Interviewer: What is the target, and where does the binder sit?

Designer: It is a DUF3501 family protein from Pseudomonadota. A 64-residue, three-helix minibinder covers a site built from helices, strands and loops. All structures and outcomes here are model predictions, untested by experiment.

Interviewer: The target sequence is: MITRTDIIDSETFTQRRPEWRQQILALKKTRRIALGPDVTLYFENRATLLWQIQEMLYIEKGGEEQIDDELAAYAPLEPNGKELVATVMIEIADPVLRAQKLAQLGHFEFSLILRFAGHILNGMPEDDMDRTNENGKTSSVHFIRWSFTPQQVLDFQLPNIDVIIECIHSRYKEKTILSPRVHESLKSDFKL

The starting binder, our first parent sequence, is: RSLLEAFLEYLNEEYPEKVEEAADLLEDFFEFAEAREGGESRSTNKRALGRILANVEEEIEEQQ

Predicted structure:
Amino acid sequence: MITRTDIIDSETFTQRRPEWRQQILALKKTRRIALGPDVTLYFENRATLLWQIQEMLYIEKGGEEQIDDELAAYAPLEPNGKELVATVMIEIADPVLRAQKLAQLGHFEFSLILRFAGHILNGMPEDDMDRTNENGKTSSVHFIRWSFTPQQVLDFQLPNIDVIIECIHSRYKEKTILSPRVHESLKSDFKL
Amino acid sequence: RSLLEAFLEYLNEEYPEKVEEAADLLEDFFEFAEAREGGESRSTNKRALGRILANVEEEIEEQQ
């Protein structure tokens, strides 16, 4: 798990930032999935989370005391070797339409499933707060985890299988098959 | 200075044409967060705002 010892000083980060940023943008293209017109999943790993922590320190410029805040925010999202973890965003540019759609998507955070090799895995939100308010309006941003059994980890590695991400919410029924490039990138999150 | 102010200041320096769009997205998030008052949600709110910023930056770069 990411700890304070993984965080480089601000001067070193500033020097490395242009090259590091290009590497992260390239990595993120192999870990980003569109699920229908409005939803994007961004699968997290150690590299994306380290980058996010360092970038928040760079932007906010809060100094040494900010480091513990960023670790608390992002380190828990690091996959543990038997799970996939994604930041999931509902991206609707028009603010009036966005508000209407979010109000229809209550409990969206429980609606994301992963299917492959005969397995069905239910994505689970973090339990630190409800992502749907009392009026049924969901958040634009969710953090979702899919926990794997040992057999599911092995079967995820199989060549030439379809890996499907699906939203089963009654107001947003969409599915997509992972490209081979994305599937291969996600295999690296597992400890065999 | 607040996390929102830091992000908007950064966006205004780097991508001034996107500041209004980013502020609209963050306003929806702040409305939601205020309805869910509580200290245990601070880390999640920071994560969500940081990811919104990253998404805006990626969209800008993909357009170029």

Binder Arg36 grazes the target loop around Asp130, Lys46 pairs with target Glu60 and Glu70, and Glu59 faces target Glu91. Is complex formation favoured or disfavoured by p.Arg36Lys, p.Lys46Thr and p.Glu59Lys?

Designer: Neither, in the predictions, so the parent sequence stays. Lys36 hydrogen-bonds to Asp130's backbone and Lys59 pairs with Glu91, perhaps offsetting the salt bridges Thr46 cannot make.

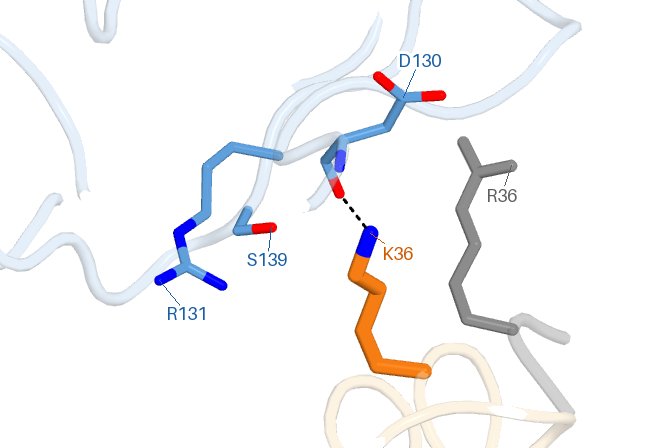
The p.Arg36Lys change, old binder overlaid on the new pose: old side chain gray, new orange, and target Asp130, Arg131 and Ser139 blue. Only one of the repeated predictions is pictured each time, with dashes for its possible hydrogen bonds; the text follows the consensus of the predictions, so the two can differ.

Interviewer: In binder helix 3, Arg51 pairs with target Glu44, Glu58 with target Lys28 and Arg32, and Glu61 with target Arg21. Imagine p.Arg51Lys, p.Glu58Lys and p.Glu61Ala. How would affinity compare?

Designer: Predicted affinity is comparable, and nothing is kept. Lys51 retains its partner, Ala61 loses contact, and Lys58 switches to target Tyr42 and Glu91, possibly compensating.

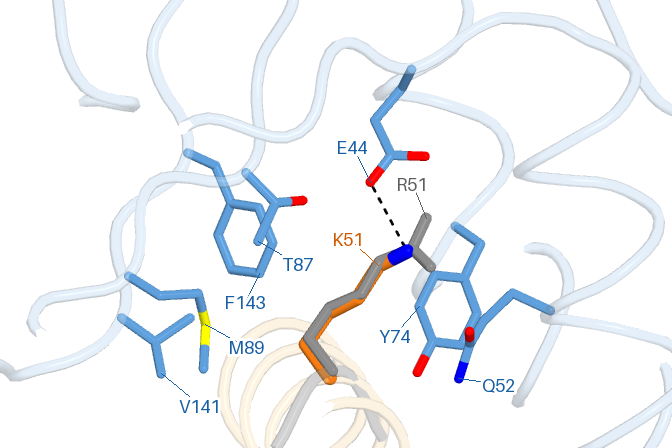
The p.Arg51Lys change near target Glu44, Gln52, Thr87 and Phe143.

Interviewer: Binder Arg36 brushes the target loop, where binder Thr44 hydrogen-bonds to Asp128 and touches Met129. Is binding worse or better with p.Arg36Val and p.Thr44Glu?

Designer: Predicted binding is far better, and this mutant becomes the parent sequence. Val36 has no steady contact, while binder Glu44 lies against target Arg131, though near Glu126. An acid may suit that arginine, but neither change is isolated.

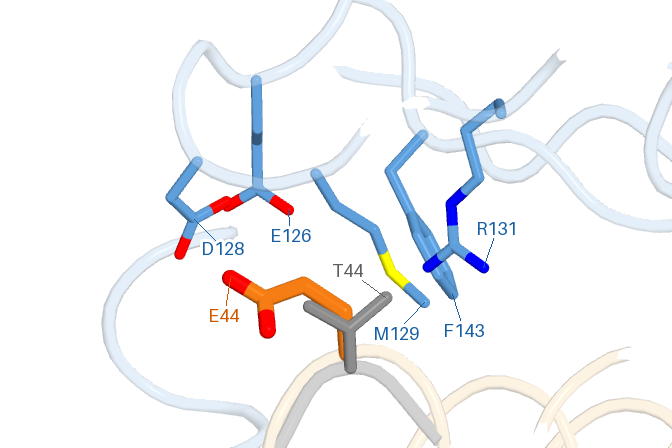
The p.Thr44Glu change near target Glu126, Asp128, Met129 and Arg131.

Interviewer: Binder Phe29 and Glu44 border target Arg131, and binder Arg47 nestles among target Ala73, Tyr74, Leu77 and Phe143, pairing with Glu126. Do p.Phe29Ile, p.Glu44Arg and p.Arg47Lys favour complex formation?

Designer: It is strongly disfavoured in the model. Ile29 reaches target Val141, but Lys47 loses the hydrogen bond to Ala73's backbone. That loss, and Arg44's positive charge near Arg131, may both hurt.

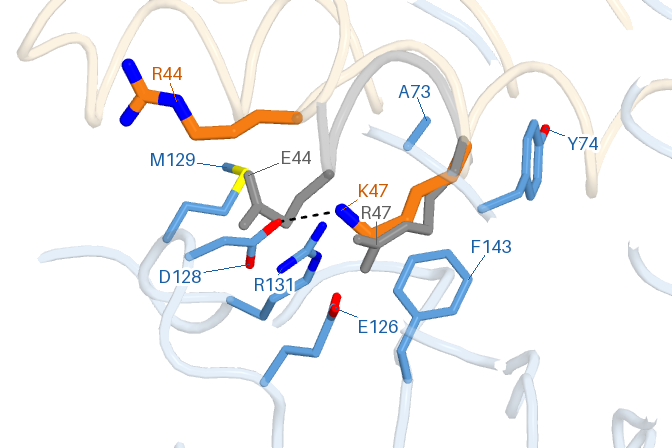
The p.Arg47Lys and p.Glu44Arg changes near target Ala73, Glu126 and Arg131.

Interviewer: Asp24 and Asp28, in binder helix 2, pair with target Arg98, and Arg51 with target Glu44. How would affinity compare with p.Asp24Lys, p.Asp28Glu and p.Arg51Lys?

Designer: Computed affinity is far lower. Lys51 keeps its salt bridge, but Lys24 disengages and Glu28 makes only a backbone hydrogen bond with Arg98. Losing both bridges there plausibly contributes.

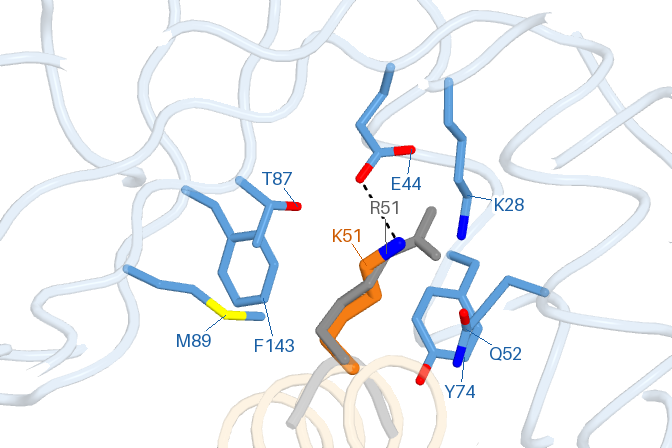
The p.Arg51Lys change near target Lys28, Glu44 and Tyr74.

Interviewer: Binder Arg1 and Gly50 make backbone hydrogen bonds with target Glu60 and Gln52 respectively, and Glu59 faces target Glu91. Is binding worse or better with p.Arg1Asp, p.Gly50Lys and p.Glu59Gln?

Designer: Far worse, as modelled. Asp1 lets go, and Gln59 hydrogen-bonds to Glu91. Lys50 pairs with target Glu60 and Glu70, while binder Lys46 loses Glu60, suggesting crowding where glycine leaves room.

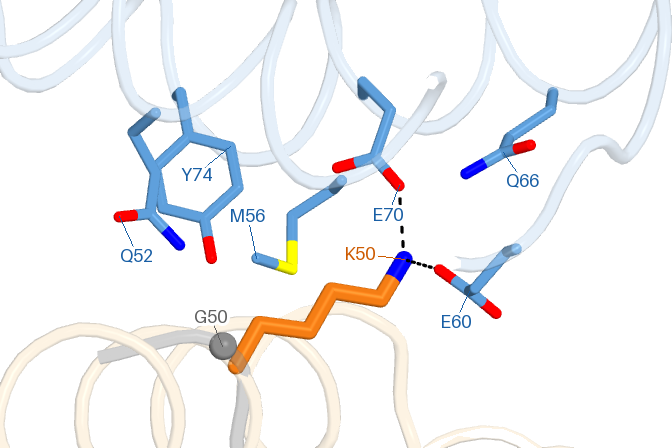
The p.Gly50Lys change near target Gln52, Met56, Glu60 and Glu70.

Interviewer: Binder Leu3 touches target Glu60, Asp28 pairs with target Arg98, and Ile52 rests on target Val141. Do p.Leu3Lys, p.Asp28Tyr and p.Ile52Tyr favour the complex?

Designer: The predictions strongly disfavour it and cannot place this mutant reliably. Lost charge pairing or tyrosine's bulk could be responsible, but there are no dependable contacts to check.

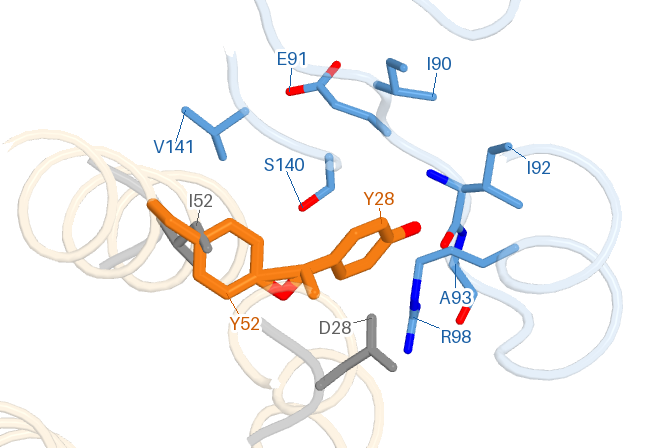
The p.Asp28Tyr and p.Ile52Tyr changes, overlaid on the earlier pose, near target Arg98 and Val141.

Interviewer: Binder Lys46 bridges target Glu60 and Glu70, and Leu53 touches target Ile59. Imagine only p.Lys46Arg and p.Leu53Phe. What happens to affinity?

Designer: It is predicted to fall. Both residues keep those partners, and Arg46 adds target Ala73, so the contacts do not explain the decline.

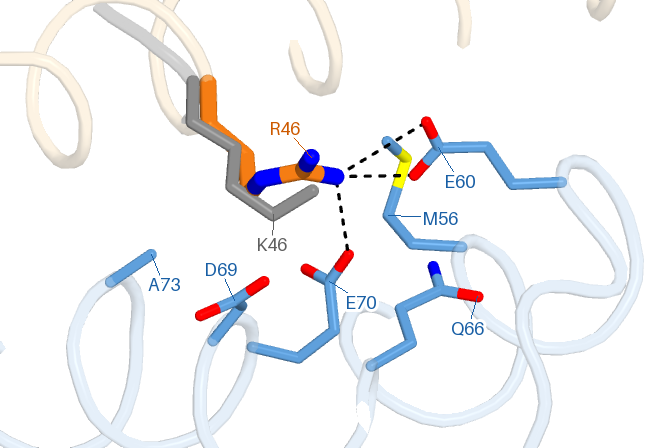
The p.Lys46Arg change near target Glu60, Glu70 and Ala73.

Interviewer: Binder Asp28 pairs with target Arg98, loop residue Arg42 touches target Met129, and Ala54 grazes target Gln52. Is binding worse or better with p.Asp28Glu, p.Arg42Pro and p.Ala54Lys?

Designer: Predicted binding is worse. Lys54 pairs with target Glu55 but approaches Arg17, Pro42 loses contact, and Glu28 manages only a backbone hydrogen bond. Both Arg98 salt bridges disappear, perhaps outweighing the new one.

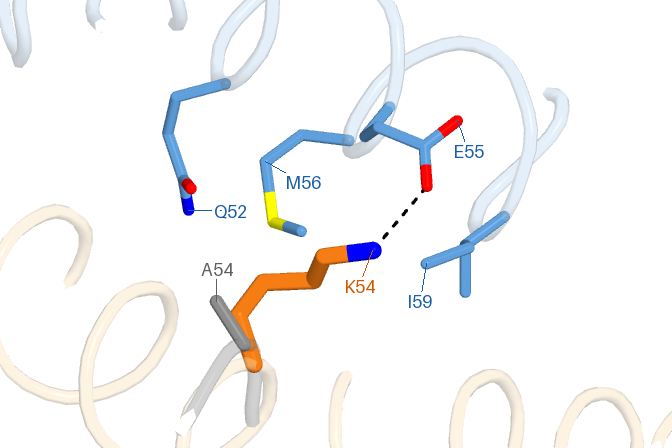
The p.Ala54Lys change near target Gln52, Glu55 and Met56.

Interviewer: Binder Ser43, Glu44 and Ile52 touch target Ala73, Arg131 and Val141 respectively. Is complex formation favoured by p.Ser43Asp, p.Glu44Thr and p.Ile52Ala?

Designer: It is computed to be heavily disfavoured. Asp43 still touches Ala73, Thr44 returns to target Asp128 and Met129, and Ala52 falls short of Val141. Giving up the Arg131 contact and hydrophobic packing probably matters.

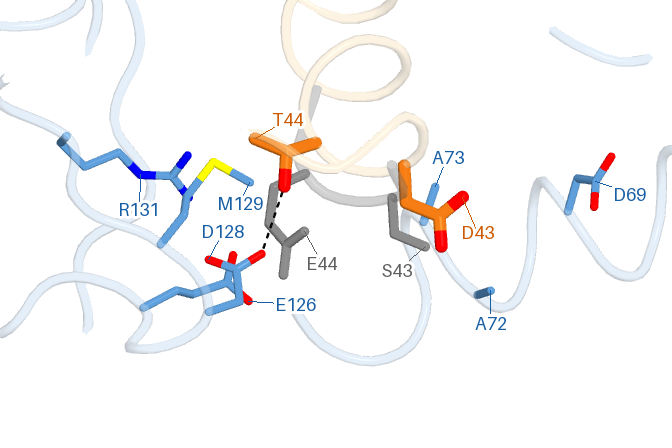
The p.Glu44Thr and p.Ser43Asp changes near target Ala73, Asp128 and Arg131.

Interviewer: Binder Asp28 pairs with target Arg98, Phe29 skims target Ser140, and Lys46 bridges target Glu60 and Glu70. How would affinity compare with p.Asp28Ala, p.Phe29Val and p.Lys46Leu?

Designer: Expected affinity is far lower, with no trustworthy binding geometry. Nonpolar side chains cannot form salt bridges, so two anchors may be lost together.

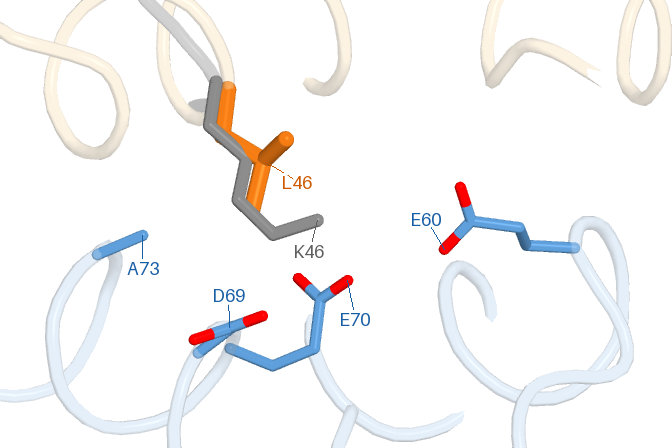
The p.Lys46Leu change near target Glu60, Asp69 and Glu70.

Interviewer: Starting from those same contacts of binder Phe29 and Lys46, is binding worse or better with p.Phe29Leu and p.Lys46Arg?

Designer: Worse, by prediction. Arg46 adds a salt bridge to target Asp69, while Leu29 only brushes target Ser140. Every mutant replacing Phe29 so far declines, hinting that its ring supports the fold or pose, though other changes always accompany it.

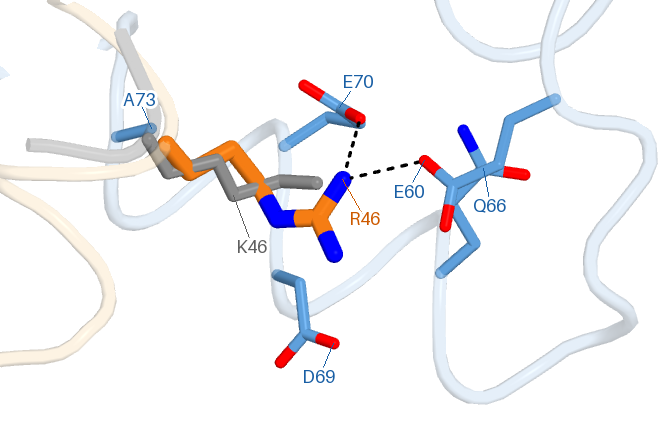
The p.Lys46Arg change near target Glu60, Asp69 and Glu70.

Interviewer: Binder Arg1 and Arg47 hydrogen-bond to the backbones of target Glu60 and Ala73, and Glu57 pairs with target Arg21. Do p.Arg1Glu, p.Arg47Lys and p.Glu57Arg favour complex formation?

Designer: The model strongly disfavours it and leaves the placement uncertain. Arg57 might repel Arg21, and lysine may again fail to reproduce Arg47's hydrogen bonding.

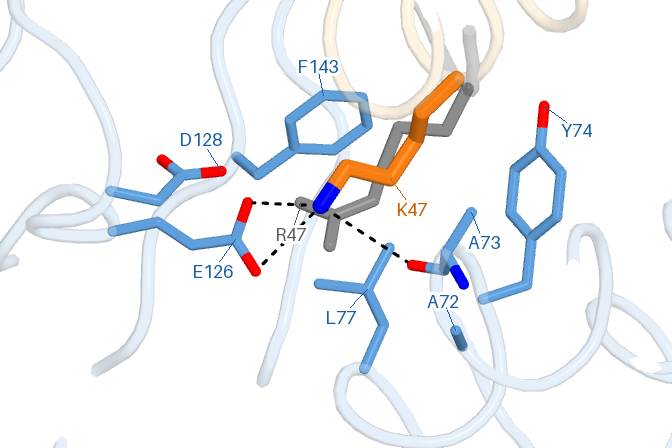
The p.Arg47Lys change near target Ala73, Tyr74, Glu126 and Phe143.

Interviewer: Binder Asp28 pairs with target Arg98, loop residue Glu37 has no steady partner, and Lys46 bridges target Glu60 and Glu70. Imagine p.Asp28Glu, p.Glu37Asn and p.Lys46Arg. How would affinity compare?

Designer: Predicted affinity is higher, making this the parent sequence. Glu28 bridges target Arg98 and Lys137, and Arg46 keeps both acids. Asn37 touches target Met129 and hydrogen-bonds to Asp130's backbone. A neutral amide may suit that acidic stretch. The other two changes also occur in losing mutants, but individual credit remains uncertain.

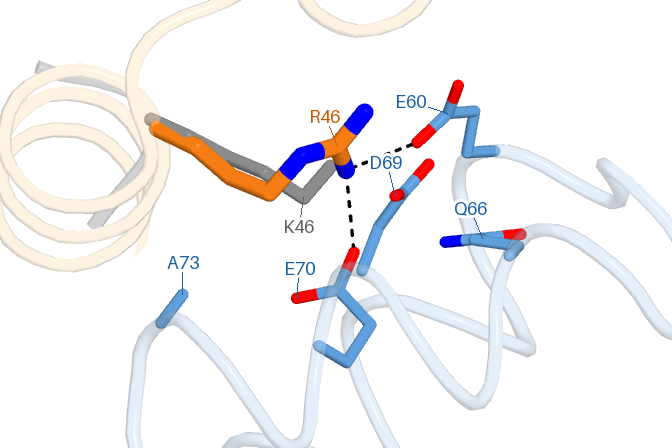
The p.Lys46Arg change near target Glu60, Asp69, Glu70 and Ala73.

Interviewer: Binder Asp24 now only grazes target Pro95 and Arg98, loop residue Glu40 lacks steady contact, and Arg51 pairs with target Glu44 near target Lys28. Is binding worse or better with p.Asp24Lys, p.Glu40Leu and p.Arg51Lys?

Designer: Predicted binding is better, and all three are kept. Lys24 brushes Arg98, and Leu40 finds no partner. Lys51 keeps its salt bridge, adds target Tyr74 and avoids Lys28, possibly easing repulsion. Yet Lys24, Glu28 and Lys51 together fare far worse in an earlier mutant, so context appears to matter.

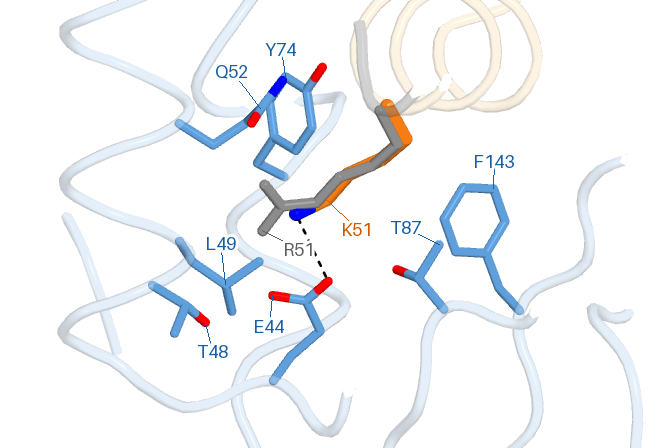
The p.Arg51Lys change near target Glu44, Gln52, Tyr74 and Phe143.

Interviewer: Which design is best overall?

Designer: That one, predicted to bind far better than the start, with a confidently modelled interface. It carries p.Asp24Lys, p.Asp28Glu, p.Arg36Val, p.Glu37Asn, p.Glu40Leu, p.Thr44Glu, p.Lys46Arg and p.Arg51Lys.

Its sequence is: RSLLEAFLEYLNEEYPEKVEEAAKLLEEFFEFAEAVNGGLSRSENRRALGKILANVEEEIEEQQ

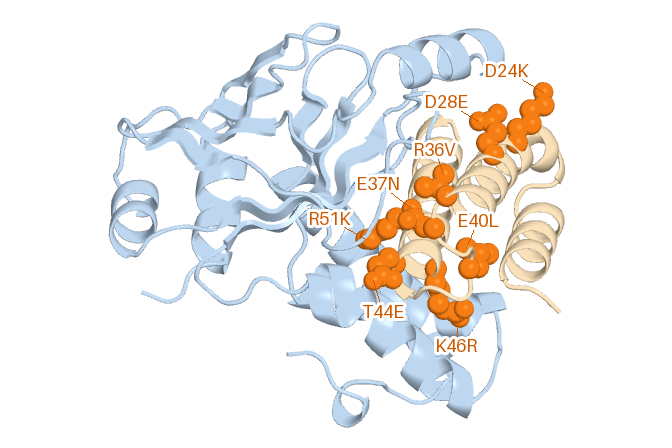
The final complex, target pale blue and binder pale orange, with changed side chains as orange spheres.

Interviewer: What does this target want from a binder?

Designer: The predictions favour an interface centred on helix 3. That means a positive residue at 46 for target Glu60 and Glu70, arginine at 47 for target Ala73 and Glu126, and a positive residue at 51 for target Glu44. Binder position 44 suits glutamate beside target Arg131, and 57 an acid facing target Arg21.

Around these, they favour an acid at 28 for target Arg98, asparagine at 37 against the target loop, and hydrophobic packing: binder Phe29 and Ile52 on target Val141, and binder Phe7 and Leu53 on target Ile59.

They argue against lysine at 47 or 50, a much smaller or larger residue at 52, and removing the acid at 28 or 44. Because every mutant combines changes, each preference remains an inference.